The site on the Escherichia coli PanD regulatory factor poses a mixed chemical problem. Its strands and adjoining loops present tryptophan, cysteine and alanine right beside acidic and amide side chains, so a binder must cover greasy surface while giving the polar groups suitable partners.

Target sequence: MKLTIIRLEKFSDQDRIDLQKIWPEYSPSSLQVDDNHRIYAARFNERLLAAVRVTLSGTEGALDSLRVREVTRRRGVGQYLLEEVLRNNPGVSCWWMADAGVEDRGVMTAFMQALGFTAQQGGWEKC

Starting antibody Fv: VH: QLQLQESGPGLVKPSETLTLTCTVSGGSVTAPFYLWVWIRQPPGKGLEWIGHIFFNGRTNYNPSLKSRVTVSVDTSKNQFSLKLNSVAATDTALYYCARTKLILSSGGKAIWGQGTLVTVSS VL: QSALTQPASVSGSPGQSITISCTGTSSDIGAYDDVSWYQQHPGKAPELMIYKVSKRPSGVSDRFSGSKSGNTASLTISGLQAEDEADYYCSSGTTSGEWVFGGGTKLTVL

The predicted pose of the binder on its target:
């Protein structure tokens, strides 16, 4: 069984169902998807377990709405998702992760620091 | 080249609402990875941060002004604005708009407008 | 409000070095490497001289340097020149999402 990280350029009917479980606050049809607005997801057994939105401009990238479904027992899904996003976007020299919607900033800071990010006002950055 | 130009009234009566607009040219107010900032400087005094709006619409305000201040973006006019309610003489200042980078380590220079003087007087 | 403390004035002669201090708390200067320094000549908008404690924007002379220790940041200007005469402000982000400034320091070049 393999956990894979994929870029969602088009949504299947199942992807829309899974995305609504990951992000109940968003309609899948309202998500912007193009070369500079990307969605990456963690897939296991043909289902999406986690997702993150990526905004790109020049050599800078922003991550937001990182969410891992509570029903998963797999640890490190969020870390693997972000590691693969960074690996798959090598033209990006600086990353930002917004703290909007983060419930526990202390826990998220430890998580982001393990990925090489540094805490700043309003989020975390990695250059 | 990116340029910022403040506009608004030079004189406002006490208790009225001050509205200032910053027109952005040579760039987009929706460009990612920037903050759009309002700062003021009373005559002969130092700089005071009023508030800012992130490219994604999130705002932060100076707690001493938070009850009276709103910062907003008008994407159709490529502008961002300051609204300060219930002004008093202590709101007399030179008002600056500015753009700063979200990611500090990426470098880049903060760009300031020229400033516009607002006097609160009867 | 001046959340950060700077000396009201400093002076030096051409060619000398001076240092301007900026003291805050563990919730601002001590929290992050998010200290900036601005130069303001009379009648002009502030200009960024130092960001992220010690980094210079492109075009800023290497005579300007920044550092911090604990809750105190410092701006050092070496080889003073007449055009360095200006007001200098430090700034920092805070753990509560604010942006705070020092009260400003007037540098006089004798």
């Amino acid at each position: 069984m393999k956990l894979t990280i994929i870029r969602l350029e088009k949504f299947s009917d199942q992807d829309r169902i899974d995305l609504q479980k990951i992000w109940p606050e968003y309609s899948p049809s309202s998500l912007q998807v193009d070369d500079n607005h990307r969605i990456y997801a963690a897939r296991f057994n043909e289902r999406l377990l986690a997702a993150v939105r990526v905004t790109l401009s020049g050599t800078e990238g922003a991550l937001d709405s990182l969410r891992v479904r509570e029903v998963t027992r797999r640890r490190g899904v969020g870390q693997y998702l972000l590691e693969e996003v960074l690996r798959n976007n090598p033209g990006v020299s600086c990353w930002w992760m917004a703290d909007a919607g983060v419930e526990d900033r202390g826990v998220m800071t430890a998580f982001m620091q393990a990925l090489g990010f540094t805490a700043q006002q309003g989020g975390w950055e990695k250059c | 080249q990116l340029q910022l130009q403040e506009s608004g009234p030079g004189l406002v009566k006490p208790s009225e609402t001050l509205t200032l607009t910053c027109t952005v040219s040579g760039g987009s107010v929706t460009a990612p990875f920037y903050l759009w900032v309002w700062i003021r400087q009373p005559p002969g005094k130092g700089l005071e941060w009023i508030g800012h709006i992130f490219f994604n619409g999130r705002t932060n305000y100076n707690p001493s002004l938070k009850s009276r201040v709103t910062v907003s973006v008008d994407t159709s006019k490529n502008q961002f604005s300051l609204k300060l309610n219930s002004v008093a003489a202590t709101d007399t200042a030179l008002y600056y708009c500015a753009r700063t980078k979200l990611i500090l380590s990426s470098g880049g220079k903060a760009i300031w407008g020229q400033g516009t003087l607002v006097t609160v007087s009867s | 409000q001046s959340a950060l403390t700077q000396p009201a004035s400093v002076s030096g002669s051409p060619g000398q070095s001076i240092t301007i201090s900026c003291t805050g708390t563990s919730s601002d200067i001590g929290a992050y490497d998010d200290v900036s320094w601005y130069q303001q000549h009379p009648g002009k908008a502030p200009e960024l001289m130092i960001y992220k404690v010690s980094k210079r924007p492109s075009g800023v002379s290497d005579r300007f340097s920044g550092s911090k220790s604990g809750n105190t940041a410092s701006l050092t200007i070496s080889g003073l020149q007449a055009e360095d005469e200006a007001d200098y402000y430090c700034s920092s982000g805070t753990t509560s999402g604010e942006w705070v400034f020092g009260g400003g320091t007037k540098l006089t070049v004798l």

All structures and binding effects here come from computational prediction, not laboratory measurement. Numbering is sequential along each chain.

In the starting model, heavy-chain CDR-H1 lies on the target strands around S57, CDR-H2 reaches target D99, and CDR-H3 runs past target W96 and E125. The light chain touches target R105 and A119 through Q121. Each step makes one or more swaps in the best design so far.

## Step 1: heavy-chain S105R

Heavy-chain S105, in CDR-H3, makes backbone and side-chain hydrogen bonds with target E125 and rests against target C127. The S105R variant is predicted to be a poorer binder and is dropped. The model cannot place it reliably. Arginine might seem a natural partner for glutamate, but it is probably too long for this spot.

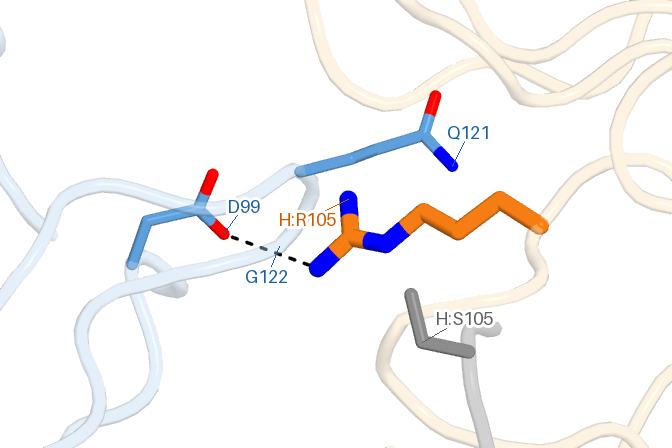
Heavy-chain S105R, with the old binder overlaid on the new pose, the old side chain gray, the new one orange, and target D99, Q121 and G122 blue. Dashes in these pictures mark polar contacts in a single prediction; some don't hold up in repeat predictions, and the text doesn't count them.

## Step 2: heavy-chain K109S

Heavy-chain K109, further along CDR-H3, has no lasting contact with the target. For K109S, predicted binding is lower, so lysine stays. No dependable pose emerges, and the contacts do not explain the loss.

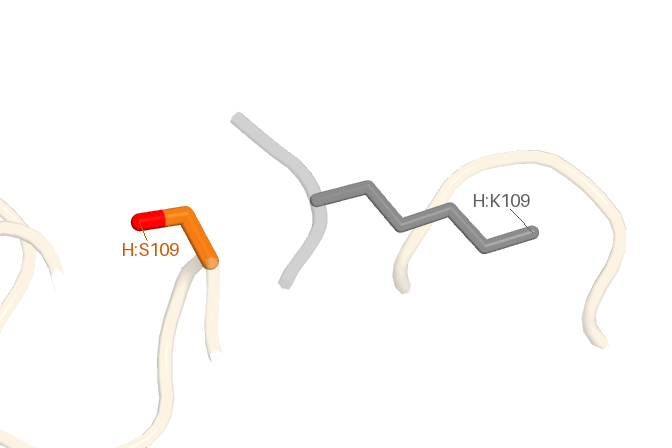
Heavy-chain K109S, with no target residue near enough to draw.

## Step 3: heavy-chain L104R and light-chain E98R

Both residues make backbone hydrogen bonds, heavy-chain L104 in CDR-H3 to target E125 and light-chain E98 in CDR-L3 to target Q121. The double swap seems to hurt in the model and is discarded. The docking becomes uncertain, and this step cannot tell us which arginine is responsible.

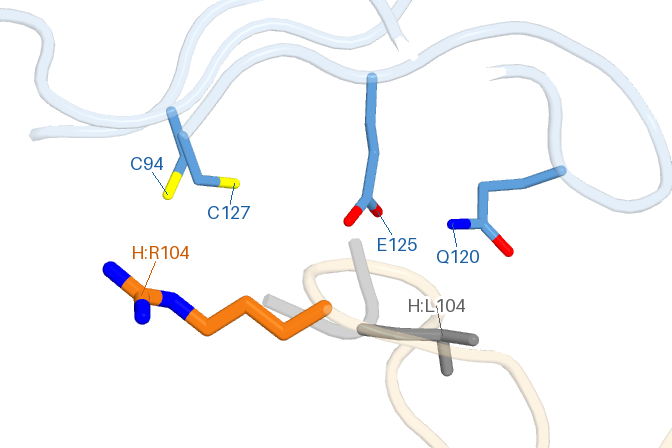
Heavy-chain L104R with target C94, Q120, E125 and C127.

## Step 4: light-chain Y32L

Light-chain Y32, in CDR-L1, hydrogen-bonds to target R105 and lies against target A119 and Q120. Y32L is a probable impairment by the prediction, so tyrosine remains. The complex has no trustworthy pose. Leucine lacks both the hydroxyl and the flat ring, and either could matter at this polar edge.

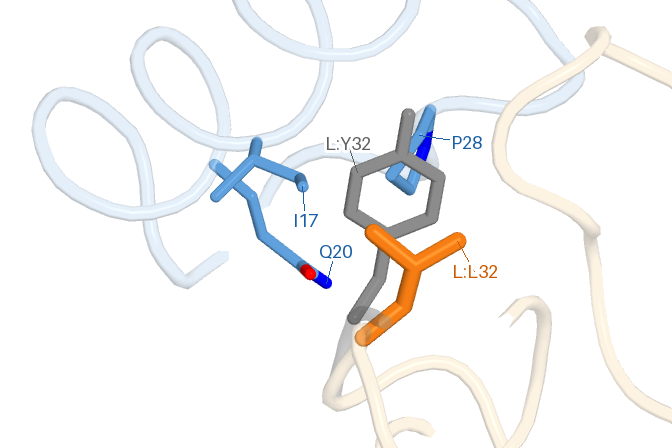
Light-chain Y32L, old binder overlaid on the new pose, with target I17, Q20 and P28.

## Step 5: heavy-chain A31D

Heavy-chain A31 sits in CDR-H1 without steadily touching the target. With A31D in place, predicted binding rises sharply, and this becomes the best design so far.

The aspartate makes no steady contact either, but its neighbours adjust. Heavy-chain P32 leaves target S57 for T55 and A62, heavy-chain F33 picks up target T55, and heavy-chain I103 loses target E125. The benefit is presumably indirect, perhaps through how CDR-H1 settles on the strands.

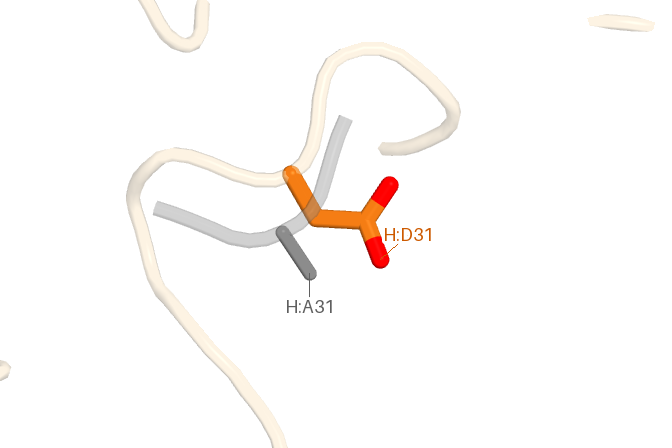
Heavy-chain A31D, old binder overlaid on the new pose, with no target residue near enough to draw.

## Step 6: heavy-chain L102I and L104R

In CDR-H3, heavy-chain L102 leans on target W96, while heavy-chain L104 touches target Q120 and makes its backbone bond to target E125. The variant behaves as a slightly improved binder in the model, and both swaps carry forward.

Isoleucine stays on the tryptophan, and arginine keeps the backbone bond. Heavy-chain F33 gains target L56, heavy-chain F55 meets target A98, and heavy-chain N56 bonds to the target D99 backbone, while light-chain G97 and E98 lose their bonds to target Q121. Neither swap can be credited alone, though tolerance of this arginine casts suspicion on light-chain E98R in step 3.

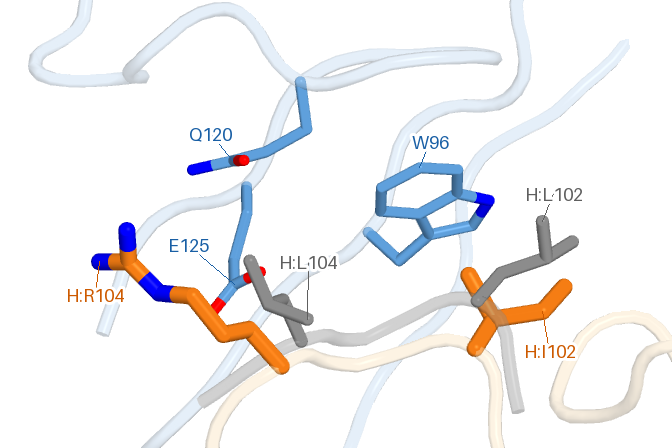
Heavy-chain L102I and L104R with target W96, Q120 and E125.

## Step 7: heavy-chain H52L

Heavy-chain H52, in CDR-H2, has no stable target partner. For H52L, computed binding is about steady, and the swap is not adopted. Leucine finds no partner either. Heavy-chain S105 gains a backbone bond to target E125, but heavy-chain R58 approaches the equally positive target R105, and these effects may cancel.

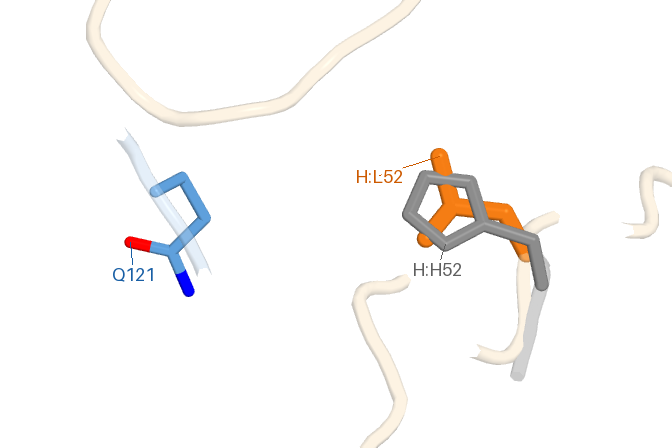
Heavy-chain H52L with target Q121.

## Step 8: heavy-chain I103F

At this point heavy-chain I103, in CDR-H3, contacts only target W96. The I103F swap is predicted to help and joins the best design so far.

The ring spreads across target E60, C94, W95, W96, E125 and C127. Alongside it, heavy-chain R104 settles against target Q120 and heavy-chain S105 gains a backbone bond to target E125. A broad aromatic face probably fills this patch between strands better than a branched side chain, steadying the neighbouring loop residues too.

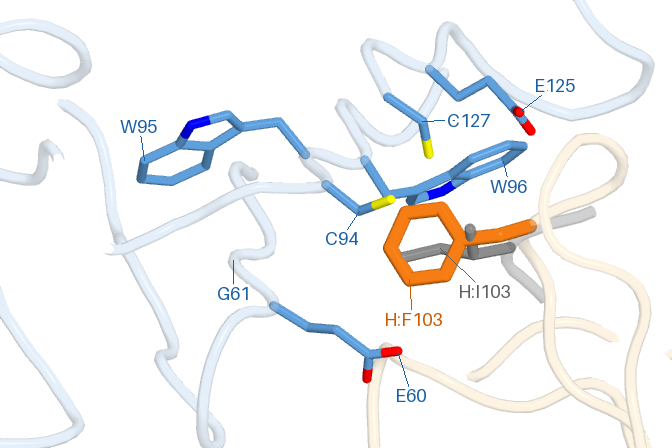
Heavy-chain I103F with target E60, C94, W95, W96, E125 and C127.

## Step 9: heavy-chain P32S and K101H

Heavy-chain P32 in CDR-H1 rests on target T55 and A62, and heavy-chain K101 in CDR-H3 forms a salt bridge with target E60. The prediction for the pair is a probable severe impairment, and neither is kept. The model no longer settles on a pose. Losing proline's rigidity and lysine's charge together may loosen both loops.

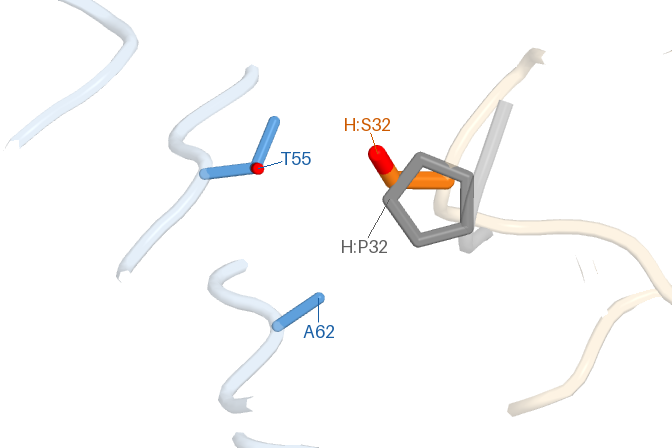
Heavy-chain P32S with target T55 and A62.

## Step 10: heavy-chain K101H

Now heavy-chain K101, the partner of target E60, changes alone. With K101H in place, modelled binding falls slightly, so lysine is retained.

Histidine still reaches target E60, with a hydrogen bond that probably replaces the salt bridge only in part. Heavy-chain R58 and T59 gain contacts with target G101 and Q121 respectively, and heavy-chain R104 leaves target Q120. This mild result suggests that step 9 suffers mainly from P32S, or from the combination.

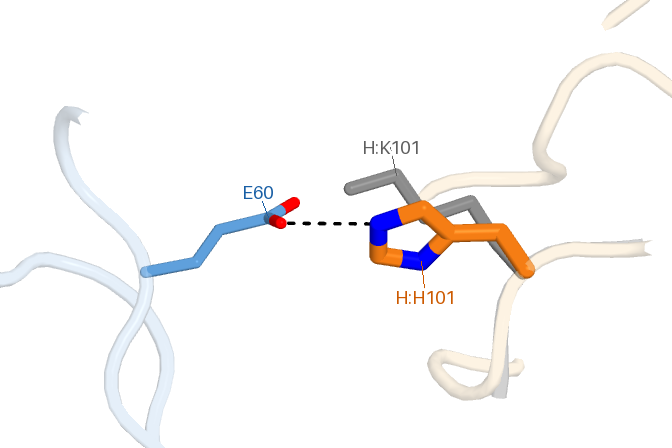
Heavy-chain K101H with target E60.

## Step 11: heavy-chain N60S and K101W

Heavy-chain N60 in CDR-H2 lies against target Q121, and heavy-chain K101 pairs with target E60. This variant is modelled as a badly compromised binder and is set aside. Its placement is unreliable. A bulky, neutral tryptophan cannot keep the salt bridge and may crowd the glutamate, although N60S could contribute.

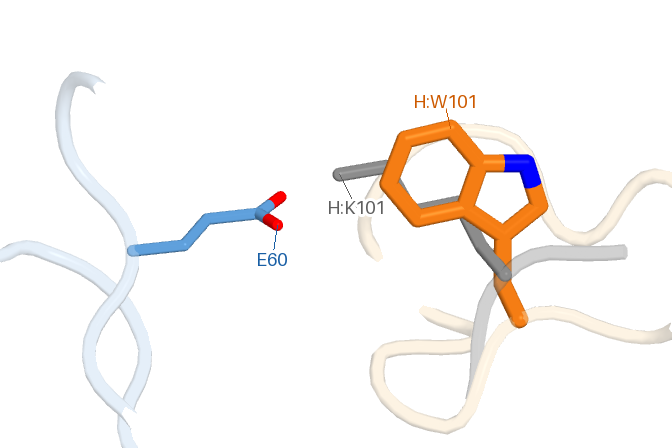
Heavy-chain K101W with target E60.

## Step 12: heavy-chain F103L

Heavy-chain F103 covers the patch around target C94 and W96. For F103L, predicted binding is lower, and phenylalanine stays. Leucine holds target E60, C94, W96 and E125 but misses W95 and C127. Among other rearrangements, heavy-chain S105 picks up target C127 but loses its backbone bond to target E125. Hydrophobicity alone appears not to replace the ring's reach.

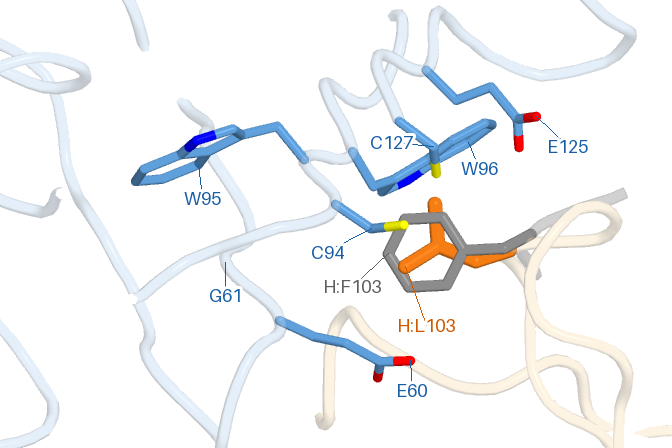
Heavy-chain F103L with target E60, C94, W95, W96, E125 and C127.

## Step 13: heavy-chain F103N

The same ring, lying across the target's tryptophans and cysteines, now becomes a small amide. The F103N swap is expected to hurt greatly and is rejected. Asparagine touches target W96 and hydrogen-bonds to target E125, but the antibody shifts, taking heavy-chain F54, F55 and N56 toward target A100. A polar bond seems poor compensation for the lost nonpolar cover.

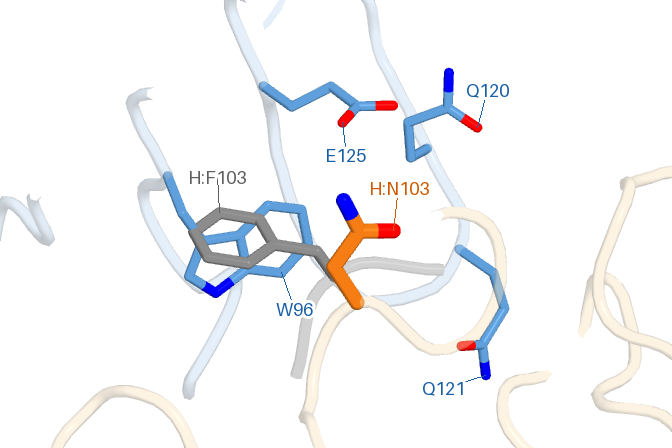
Heavy-chain F103N, old binder overlaid on the new pose, with target W96, Q120, Q121 and E125.

## Step 14: heavy-chain R58L and R104L

Heavy-chain R58 in CDR-H2 forms a salt bridge with target D99, bonds to its backbone and touches target A100. Heavy-chain R104 contacts target Q120 and E125. The computed verdict is a probable large impairment, so both arginines remain.

Heavy-chain L58 merely rests on target D99, and heavy-chain L104 only grazes target Q121. Heavy-chain F55, N56 and N60 also lose contacts, despite gains elsewhere. Since earlier designs accommodate heavy-chain L104, the lost polar grip on target D99 is the likelier cause, though it is not isolated.

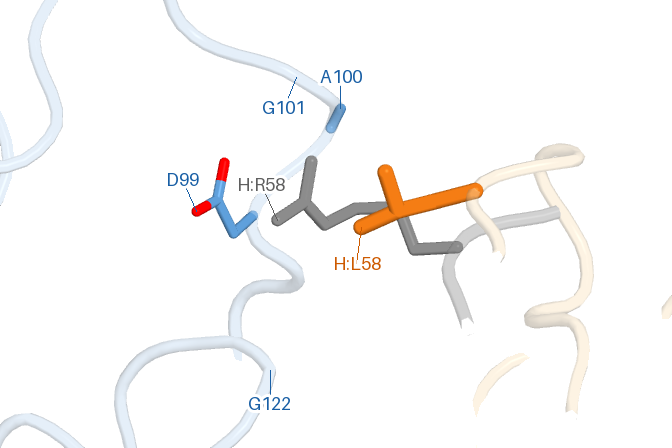
Heavy-chain R58L with target D99, A100, G101 and G122.

## Step 15: heavy-chain R104K

Heavy-chain R104 lies along target Q120 and makes a backbone bond to target E125. With R104K in place, predicted binding stays about level, and the design keeps arginine. Lysine preserves both contacts, and light-chain Y32 adds packing against target Q120. The guanidinium group itself appears dispensable.

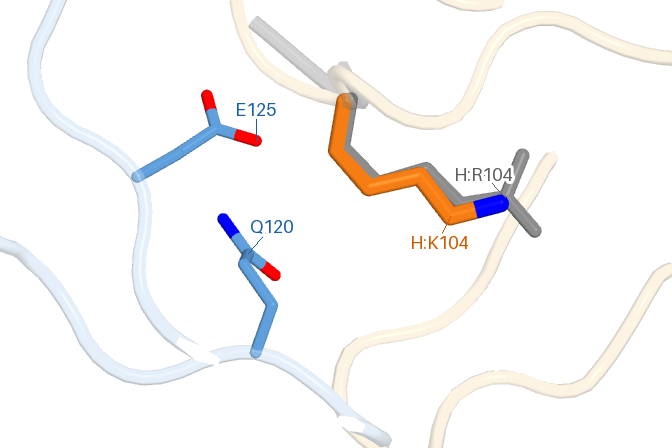
Heavy-chain R104K with target Q120 and E125.

## Step 16: heavy-chain F54Y and F103L

Heavy-chain F54 in CDR-H2 nestles against target W96, Q121 and G122, while heavy-chain F103 covers the patch that includes the same tryptophan. The variant is predicted to be a much poorer binder and is dropped.

Tyrosine contacts target G122 and bonds to its backbone but leaves target W96 and Q121, and leucine again misses target W95 and C127. Heavy-chain F55 and N56 lose their holds on target A98 and D99. The loss exceeds that of F103L alone, suggesting that the added hydroxyl displaces CDR-H2, at least in this combination.

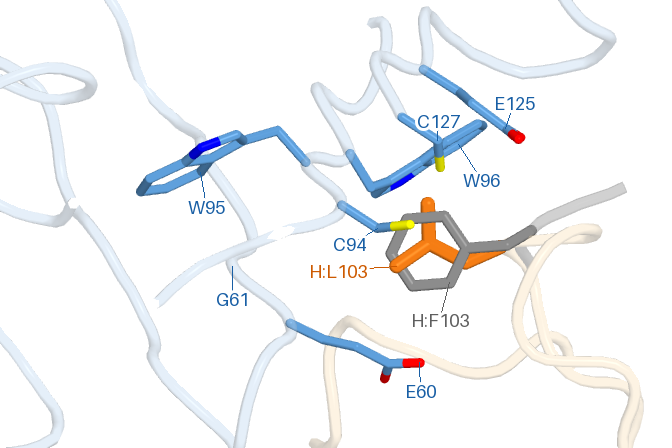
Heavy-chain F103L with target E60, C94, W95, W96, E125 and C127.

## Step 17: heavy-chain I102G

Heavy-chain I102 presses against target W96. The I102G swap seems to hurt badly in the model, so isoleucine stays. Glycine scarcely reaches target W96 and E125, and the pose moves, with heavy-chain F54 sliding from target W96 and G122 to A98, D99 and A100. Lost packing and a floppier CDR-H3 are both plausible causes.

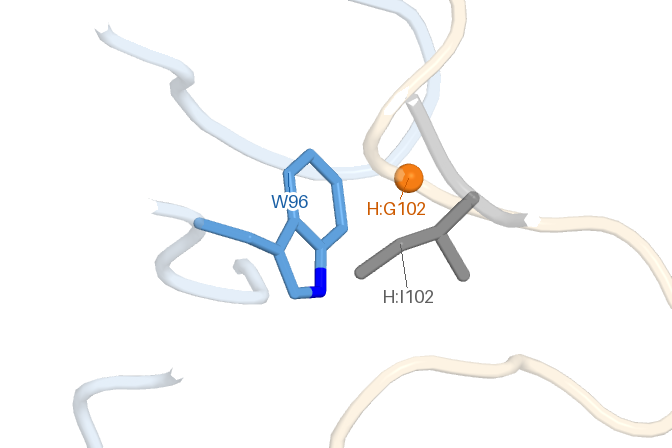
Heavy-chain I102G, old binder overlaid on the new pose, with target W96.

## The final design and what the target wants

The best design overall comes from step 8. It carries heavy-chain A31D, L102I, I103F and L104R with an unchanged light chain, has a confidently modelled interface, and is predicted to bind far better than the start.

Final sequence: VH: QLQLQESGPGLVKPSETLTLTCTVSGGSVTDPFYLWVWIRQPPGKGLEWIGHIFFNGRTNYNPSLKSRVTVSVDTSKNQFSLKLNSVAATDTALYYCARTKIFRSSGGKAIWGQGTLVTVSS VL: QSALTQPASVSGSPGQSITISCTGTSSDIGAYDDVSWYQQHPGKAPELMIYKVSKRPSGVSDRFSGSKSGNTASLTISGLQAEDEADYYCSSGTTSGEWVFGGGTKLTVL

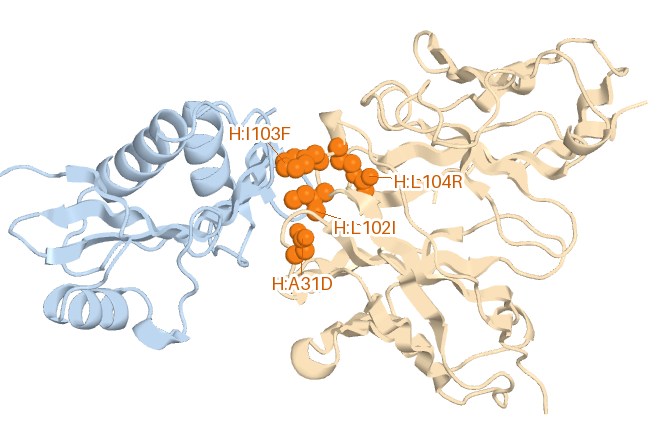
The final complex, with the target pale blue, the binder pale orange and side chains that differ from the start as orange spheres.

The predictions favor a hydrophobic core around target W96, built from an aromatic ring at heavy-chain 103, a branched aliphatic residue at 102 and probably phenylalanine at 54. Heavy-chain P32 and F33 extend the packing over target T55 and A62, and aspartate is strongly favored over alanine at heavy-chain 31 despite making no steady contact.

Around that core, they favor matched polar partners: heavy-chain R58 for target D99, heavy-chain K101 for target E60, small heavy-chain S105 for target E125, and light-chain Y32 for target Q120. Heavy-chain 104 accepts arginine or lysine about equally.

They argue against shrinking the core side chains, making heavy-chain 103 polar, putting arginine at heavy-chain 105, or removing the charges that meet the target's acids. They also counsel caution with loop residues such as heavy-chain K109, which can matter without steadily touching the target.